# Side-chain swaps in a minibinder against a lipoyl-binding domain

Target, a lipoyl-binding domain-containing protein from Planctomycetia: MFYELNGQPRDVNVLDRALEPREVTRTKADPSDPLQVAAPMPGLVVNVAVQAGDRVGRGQKLLTMEAMKMETTLYAELEGRIAELFVKPGTQVQTGELVLRMERIAEEASAPAK

Starting binder, 75 residues: SYFDELRETYEYFRRYRSKRAIRWFLEFLRMFIRRLEREIRRDPRNSGYKRRLLRLARRIFRELDRIYREIERAQ

The two are predicted to dock like this:
């Protein structure tokens, strides 16, 4: 009789670092929520021009991506603050995937919004 | 493939009809079409794939341009 334990499947589920570093965690944006910014087509994020906590104005550059070998830019559709980023340079995205989430500027700081 | 990317993106914008997002994609398509036209002119002998892709891109442009104008007139 003997005891042998191991298995070293290393966990072949979504947590396997060789298969899914972040694909499972990337959620589709809710199209009815204007604060959720989606990737408009498949591509590679080249640069992110904002950080969490930043205030952004309508039309401000949020990030650039390469789609079909052309560099293109995503802009803010409304004024707000960046609540959370889900991408960084080098992230591959698909159409509709959430790339960042905004929040409305609250009155907590009493700063005027631009 | 680029065919799948274009079709998938087109179907997304047909469904969700954001005026600004459609305008973004129309501008993207215009640049892409011009690039394909230049690449075909440079190497016409090996352009079958690019000519098919150009035909699809032009069709999507026309269809989304009609949708964009419809949204614009409704506002």
């Amino acid at each position: 009789m003997f005891y042998e334990l191991n298995g070293q499947p290393r966990d072949v589920n979504v947590l396997d670092r060789a298969l899914e570093p972040r694909e499972v965690t990337r959620t589709k944006a809710d199209p009815s929520d204007p604060l959720q910014v989606a990737a408009p087509m498949p591509g590679l994020v080249v640069n992110v021009a904002v950080q969490a906590g930043d205030r952004v104005g309508r039309g401000q550059k949020l990030l650039t991506m390469e789609a079909m070998k052309m560099e293109t830019t995503l802009y803010a559709e409304l004024e707000g603050r960046i609540a959370e980023l889900f991408v960084k340079p080098g992230t591959q995205v698909q159409t509709g995937e959430l790339v960042l989430r905004m929040e409305r500027i609250a009155e907590e700081a009493s700063a005027p919004a631009k | 493939s680029y065919f799948d990317e274009l079709r998938e993106t087109y179907e997304y914008f047909r469904r969700y009809r954001s005026k600004r997002a459609i305008r973004w994609f129309l501008e993207f398509l215009r640049m892409f079409i011009r690039r394909l036209e230049r690449e075909i002119r440079r190497d016409p002998r090996n352009s079958g794939y690019k000519r098919r892709l150009l035909r699809l891109a032009r069709r999507i442009f026309r269809e989304l341009d009609r949708i964009y104008r419809e949204i614009e007139r409704a506002q």

The site spans strands and loops of the target, with a nonpolar stretch formed by P40, M41, P42, A67, M68 and M70, and outlying contacts at P31, E77 and T95. The binder meets it with its first two helices. All structures and binding outcomes described here are computed, not measured. Each trial makes one swap in the binder and is compared with the baseline, the best design up to that point.

## 1. E5Y

E5, in the binder's first helix, rests against target P42. With tyrosine here, the design is predicted to bind worse, and the baseline stays. The variant has no reliable docked position, so its contacts cannot explain the result. The bulky ring may fit poorly at this spot.

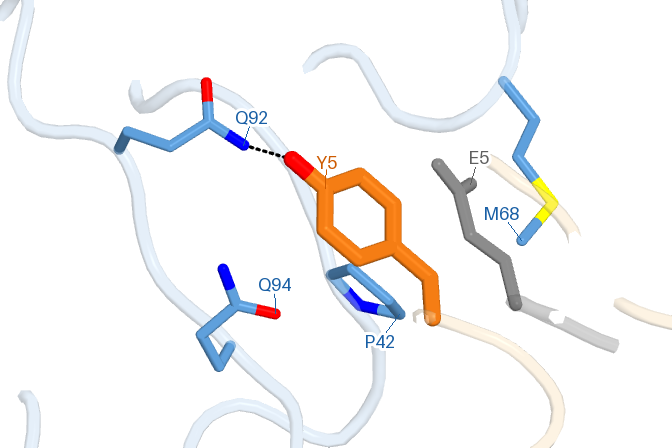
E5Y near target P42, M68, Q92 and Q94, with the old side chain in gray, the new one in orange and target residues in blue. Dashes in these pictures mark polar contacts in a single prediction; the text counts only contacts that most of the models share.

## 2. F13L

F13, further along the first helix, packs against target P40. The leucine variant is predicted to bind better and becomes the baseline. L13 makes no consistent contact with the target, and binder R35 loses its packing against target K69. The contacts do not account for the gain, though a smaller nonpolar side chain may let the helices settle more easily.

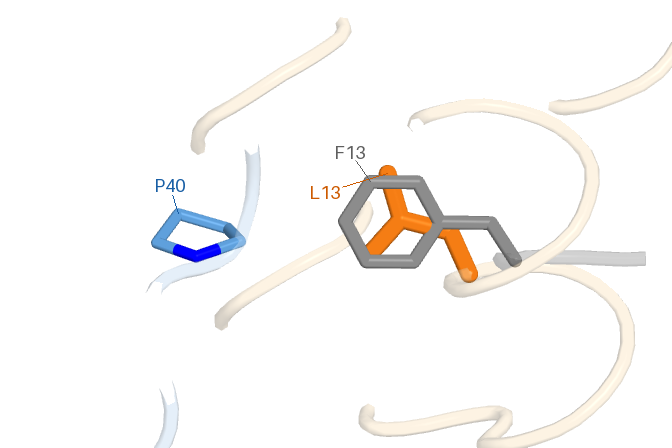
F13L beside target P40.

## 3. R20Q

In the current baseline, R20 of the second helix lies against target E77. Glutamine improves predicted binding and is carried forward. Q20 touches both V37 and E77 on the target. Binder S18, A21 and W24 gain contacts with target P31, P40 and L63, respectively, while W24 leaves target M41. A shorter, neutral side chain probably lets this end of the helix sit more snugly.

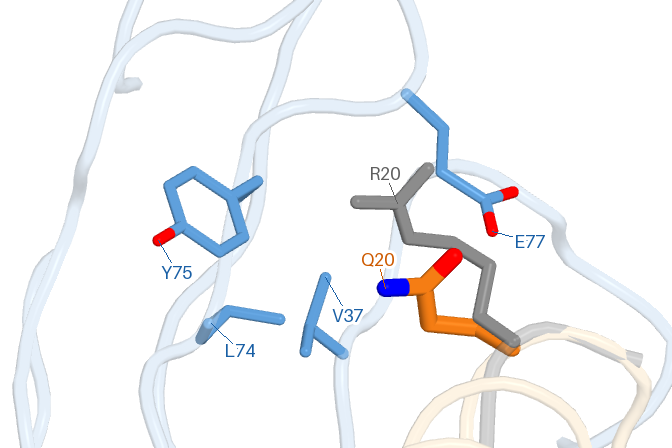
R20Q in superposed models, with target V37, L74, Y75 and E77.

## 4. F32Y

F32, in the second helix, packs against target M68 and M70. Predicted binding is about the same with tyrosine, so the baseline keeps phenylalanine. Y32 touches the same methionines. The aromatic ring appears to do the work, with the added hydroxyl making little difference.

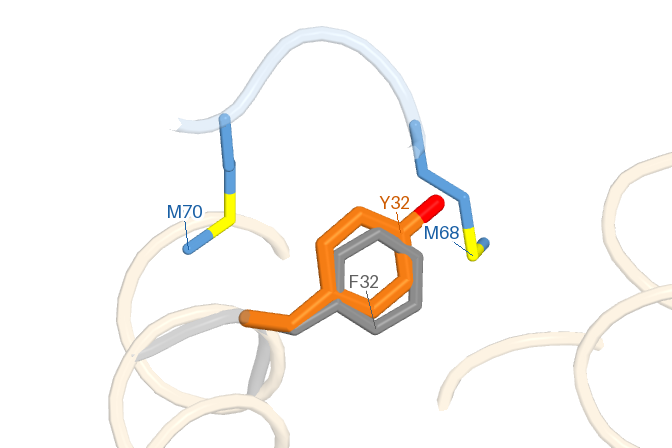
F32Y in superposed models, with target M68 and M70.

## 5. Y68W

Binder Y68, in the third helix, only grazes target E77. The tryptophan variant is predicted to bind worse and is set aside. W68 finds no lasting contact with the target. Binder S18 loses target P31, and binder W24 loses target L63 and M65, which suggests that the larger ring disturbs the seating of the other helices.

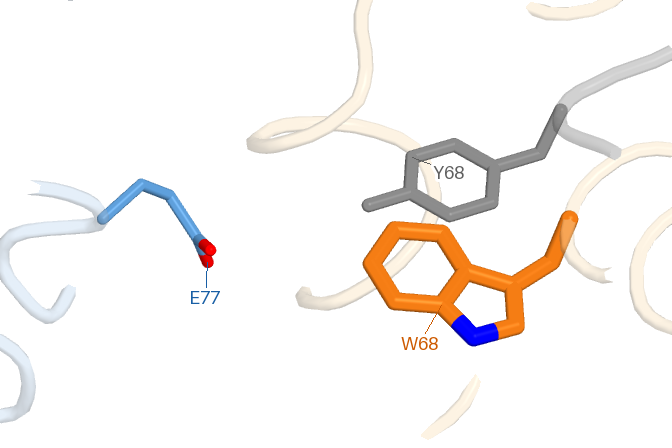
Binder swap Y68W near target E77.

## 6. Q20N

Q20 lies against target V37 and E77. Shortening it to asparagine weakens predicted binding, and glutamine stays. N20 keeps E77 but no longer reaches V37. Binder E5 gains target P42, but binder S18 and A21 lose target P31 and P40, and the salt bridge from binder R23 to target E77 disappears. The amide seems to need the extra reach that glutamine gives it.

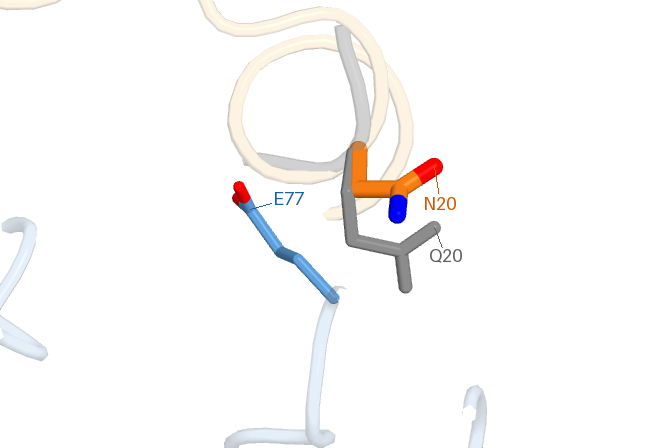
Q20N in superposed models, with target E77.

## 7. F32E

The ring of F32 covers target M68 and M70. With glutamate in its place, the design is predicted to bind far worse, leaving the baseline unchanged. No dependable model of the complex emerges. A likely cause is that a charged group, which is costly to remove from water, now faces methionines that offer it no partner.

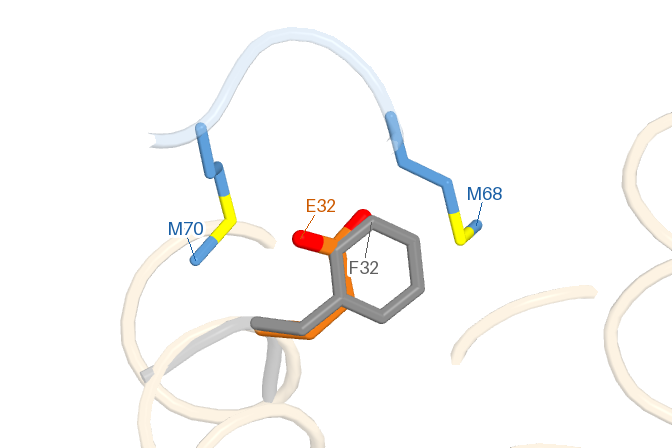
F32E in superposed models, with target M68 and M70.

## 8. Q20E

This swap puts an acid in place of the amide of Q20, which touches target V37 and E77. The variant is predicted to bind worse and is not kept. E20 still meets E77, bringing two negative charges together, and the binder shifts. Binder S18, A21 and W24 lose target P31, P40 and L63, while W24 regains target M41. Since glutamate and glutamine are nearly the same size, charge repulsion is the probable cause.

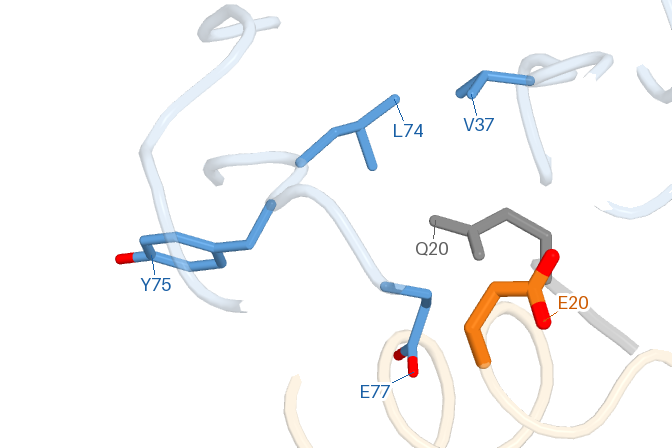
Q20E among target V37, L74, Y75 and E77.

## 9. Y16L

Y16, near the end of the first helix, rests on target P31. Leucine leaves predicted binding essentially unchanged, and the baseline retains tyrosine. L16 also touches P31, although the binder moves: its S18, Q20 and A21 lose target P31, V37 and P40, and its W24 gains target M41. Either nonpolar surface seems adequate against this proline.

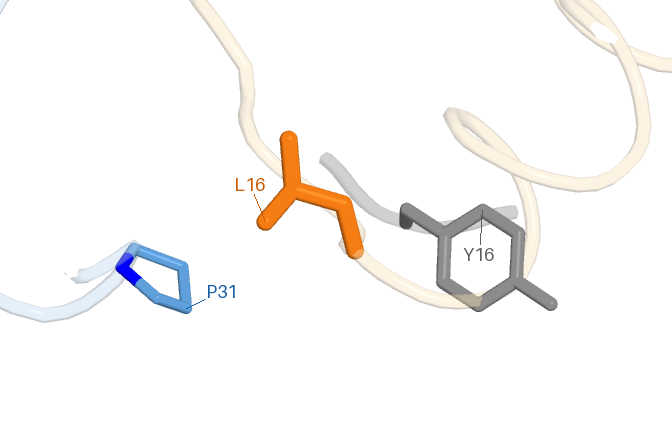
Y16L beside target P31.

## 10. R15W

R15, in the first helix, has no persistent contact with the target. The design with tryptophan is predicted to bind worse, so arginine remains. W15 does not engage the target either. The contacts gained and lost elsewhere match those of Y16L, which made little difference, so they do not explain the decline. Trading a charged residue for a large nonpolar ring may be unfavorable for the binder itself.

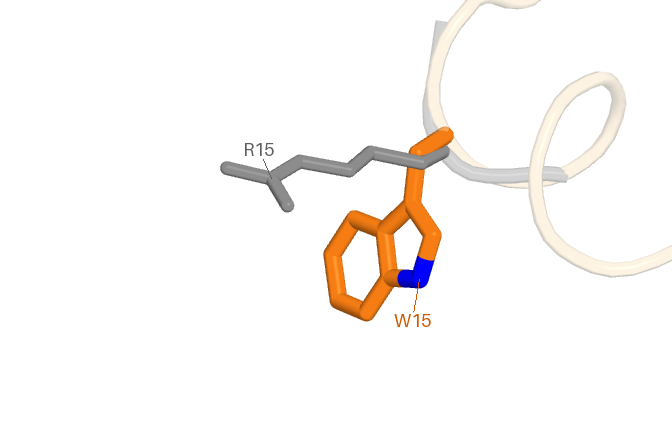
R15W in superposed models, with no target residue near enough to be drawn.

## 11. W24M

W24, in the second helix, packs against target A38, A39, P40, L63, M65 and L74, and hydrogen-bonds to target T72. Methionine is predicted to bind better, and this variant becomes the baseline.

M24 touches only P40 and L74, and binder Q20 and A21 lose target V37 and P40. In the first helix, however, T9 gains a hydrogen bond to target T95 and Y12 reaches target K28. A slim, flexible side chain may let both helices fit the surface better than the rigid indole does, even though it touches less of the target itself.

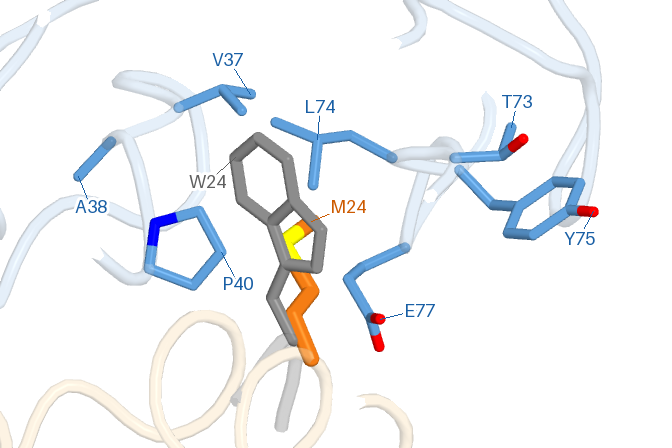
W24M among target V37, A38, P40, T73, L74, Y75 and E77.

## 12. Q20R

In the new baseline, Q20 hydrogen-bonds to the backbone of target P34 and lies against target E77. Restoring the original arginine makes predicted binding far worse, and the swap is dropped. R20 keeps the E77 contact but lacks the hydrogen bond, while binder Y12, S18 and R23 lose their packing against target K28, P31 and E77. Together with the asparagine and glutamate results, this suggests that the position needs both the length and the neutrality of glutamine.

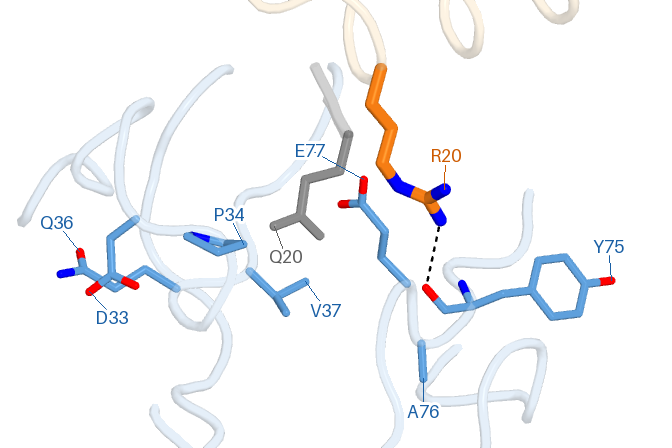
Q20R among target D33, P34, Q36, V37, Y75, A76 and E77.

## 13. S18D

S18, in the loop between the first two helices, touches target P31. The aspartate variant is predicted to bind better and takes over as the baseline. D18 keeps the P31 contact, and binder A21 returns to target P40. Aspartate often stabilizes the start of a helix, so it may steady the second helix here, although the contacts do not establish this.

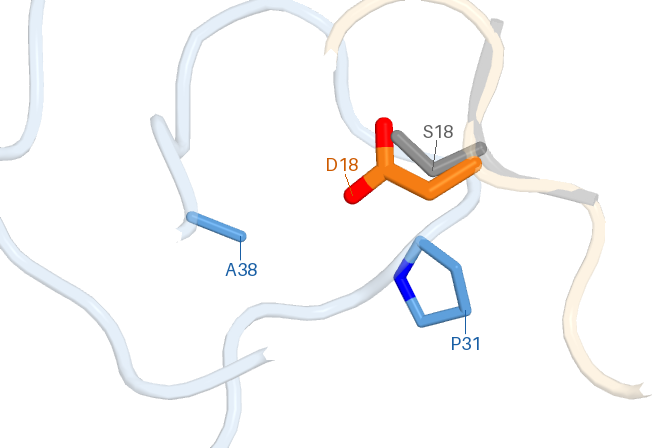
S18D near target P31 and A38.

## 14. L13A

L13 now packs against target T95. Trimmed to alanine, the design is predicted to bind far worse, so leucine is retained. A13 has no regular contact with the target, and binder R35 loses its hydrogen bond to the backbone of target M68. Given the earlier F13L result, a medium-sized nonpolar side chain seems to suit this space, with phenylalanine too bulky and alanine too small.

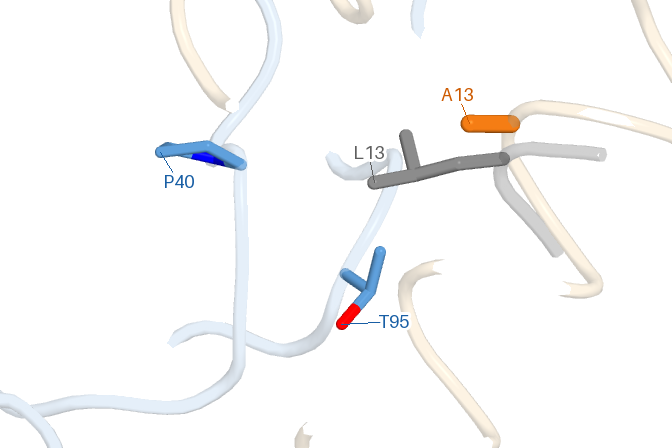
L13A near target P40 and T95.

## 15. R23P

R23, early in the second helix, packs against target E77 and forms a salt bridge with it. Predicted binding is far worse with proline, and the baseline stands. P23 makes no sustained contact with the target. Proline removes the positive charge and can also distort a helix, and this swap cannot separate the two effects.

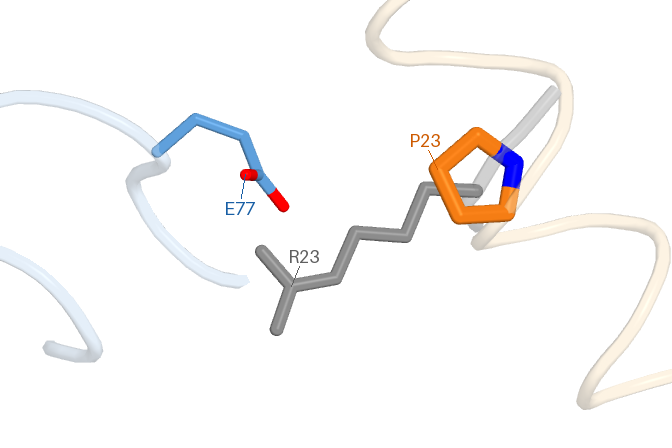
R23P near target E77.

## 16. L6R

L6, in the first helix, sits against target M68. The arginine variant is predicted to bind far worse and is discarded. Its placement on the target is too uncertain for contacts to be assigned. As with F32E, the likely problem is a charge introduced into the nonpolar cluster around M68.

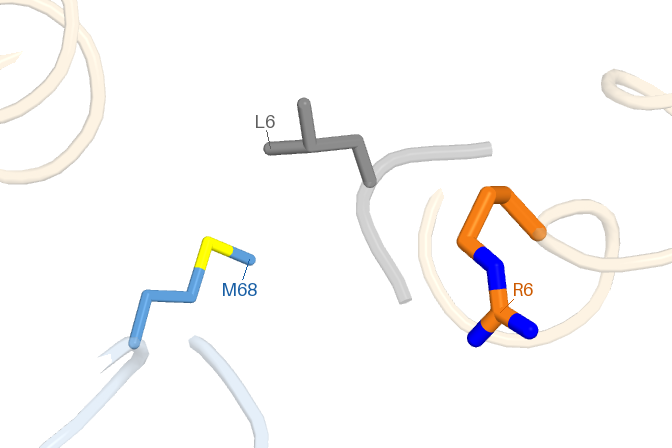
L6R in superposed models, with target M68.

## 17. R23K

Lysine replaces R23, the residue that lies along target E77 and pairs with its charge. The design is predicted to bind about as well as before, and arginine stays in the baseline. K23 preserves the salt bridge without the packing contact. Either positive side chain appears sufficient, which is consistent with the charge pair being what matters.

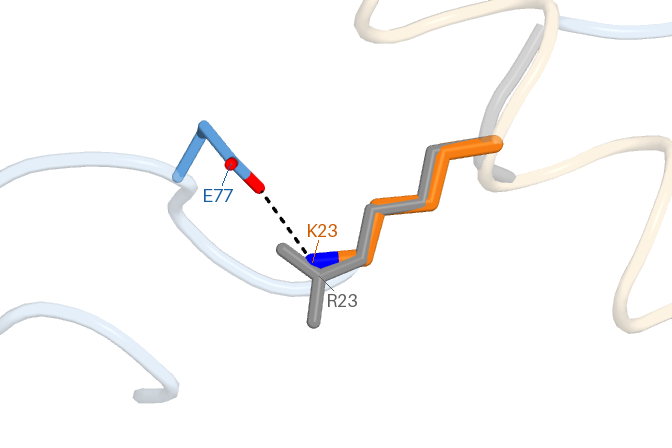
R23K beside target E77.

## 18. R35I

R35, in the second helix, hydrogen-bonds to the backbone of target M68 and K69 and packs against target M70. With isoleucine, the design is predicted to bind worse, and the swap is not adopted. I35 still touches M70, but its hydrocarbon side chain cannot form hydrogen bonds. Losing this hold on the target's backbone probably explains the decline.

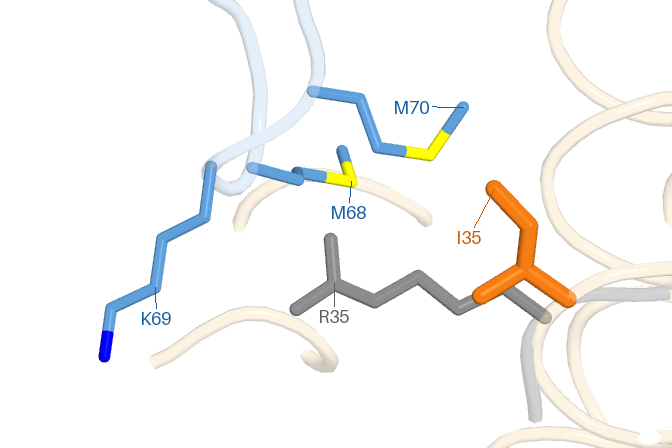
R35I near target M68, K69 and M70.

## 19. F32N

F32 still lies across target M68 and M70. Asparagine here is predicted to bind far worse, so the baseline is unchanged. N32 touches only M70. Farther away, binder Y12 loses target K28, and binder Q20 loses both its packing and its hydrogen bond at target P34. With tyrosine tolerated and both glutamate and asparagine costly, the methionines appear to need a broad nonpolar face.

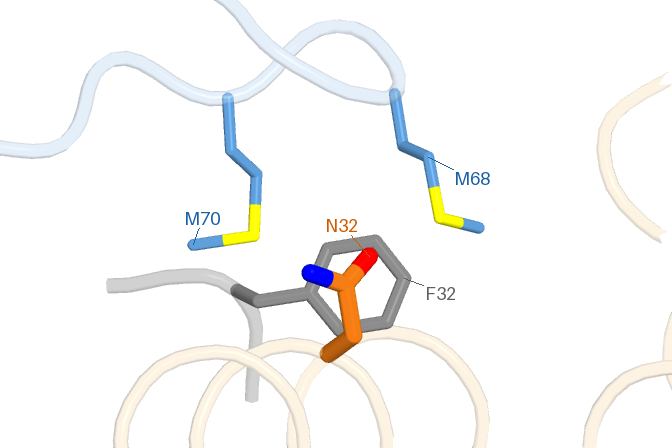
F32N beside target M68 and M70.

## The final design

The best design overall carries F13L, S18D, R20Q and W24M. It is predicted to bind far better than the starting binder, and its interface is modelled with confidence.

Final sequence: SYFDELRETYEYLRRYRDKQAIRMFLEFLRMFIRRLEREIRRDPRNSGYKRRLLRLARRIFRELDRIYREIERAQ

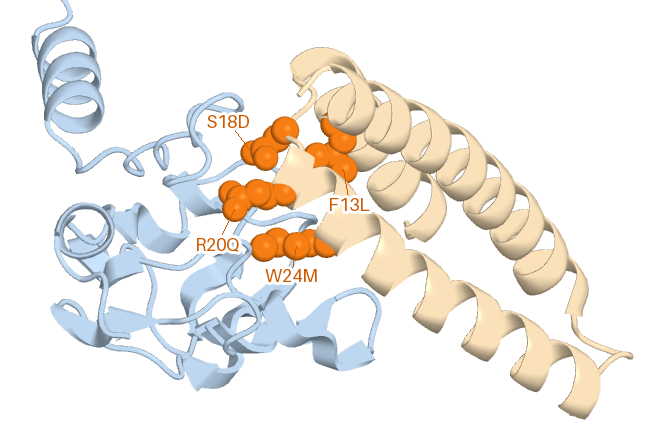
The final complex, with the target in pale blue, the binder in pale orange and side chains that differ from the start as orange spheres.

## What the predictions favor for this target

The predictions favor nonpolar cover for target M41, M68 and M70, supplied by binder Y2, L6, F25, F28, M31 and F32. Of these, only positions 6 and 32 are tested: leucine suits the first, and phenylalanine or tyrosine the second. Beside this cluster, arginine at binder position 35 is preferred to isoleucine, probably for its hydrogen bonds to the target backbone.

Moderate size is favored at binder positions 13 and 24, with leucine against target T95 and methionine against target P40 and L74. Binder T9 and Y12 add contacts at target T95, G96 and K28. Near target P31, tyrosine or leucine serves at binder position 16, and aspartate is preferred to serine at 18. Around target P34 and E77, the predictions favor glutamine at binder position 20 and arginine or lysine at 23.

The changes to avoid are a charge at binder position 6, a charged or small polar residue at 32, alanine at 13, proline at 23, and arginine, asparagine or glutamate at 20. Larger aromatic side chains at binder positions 5, 15 and 68 also lower predicted binding.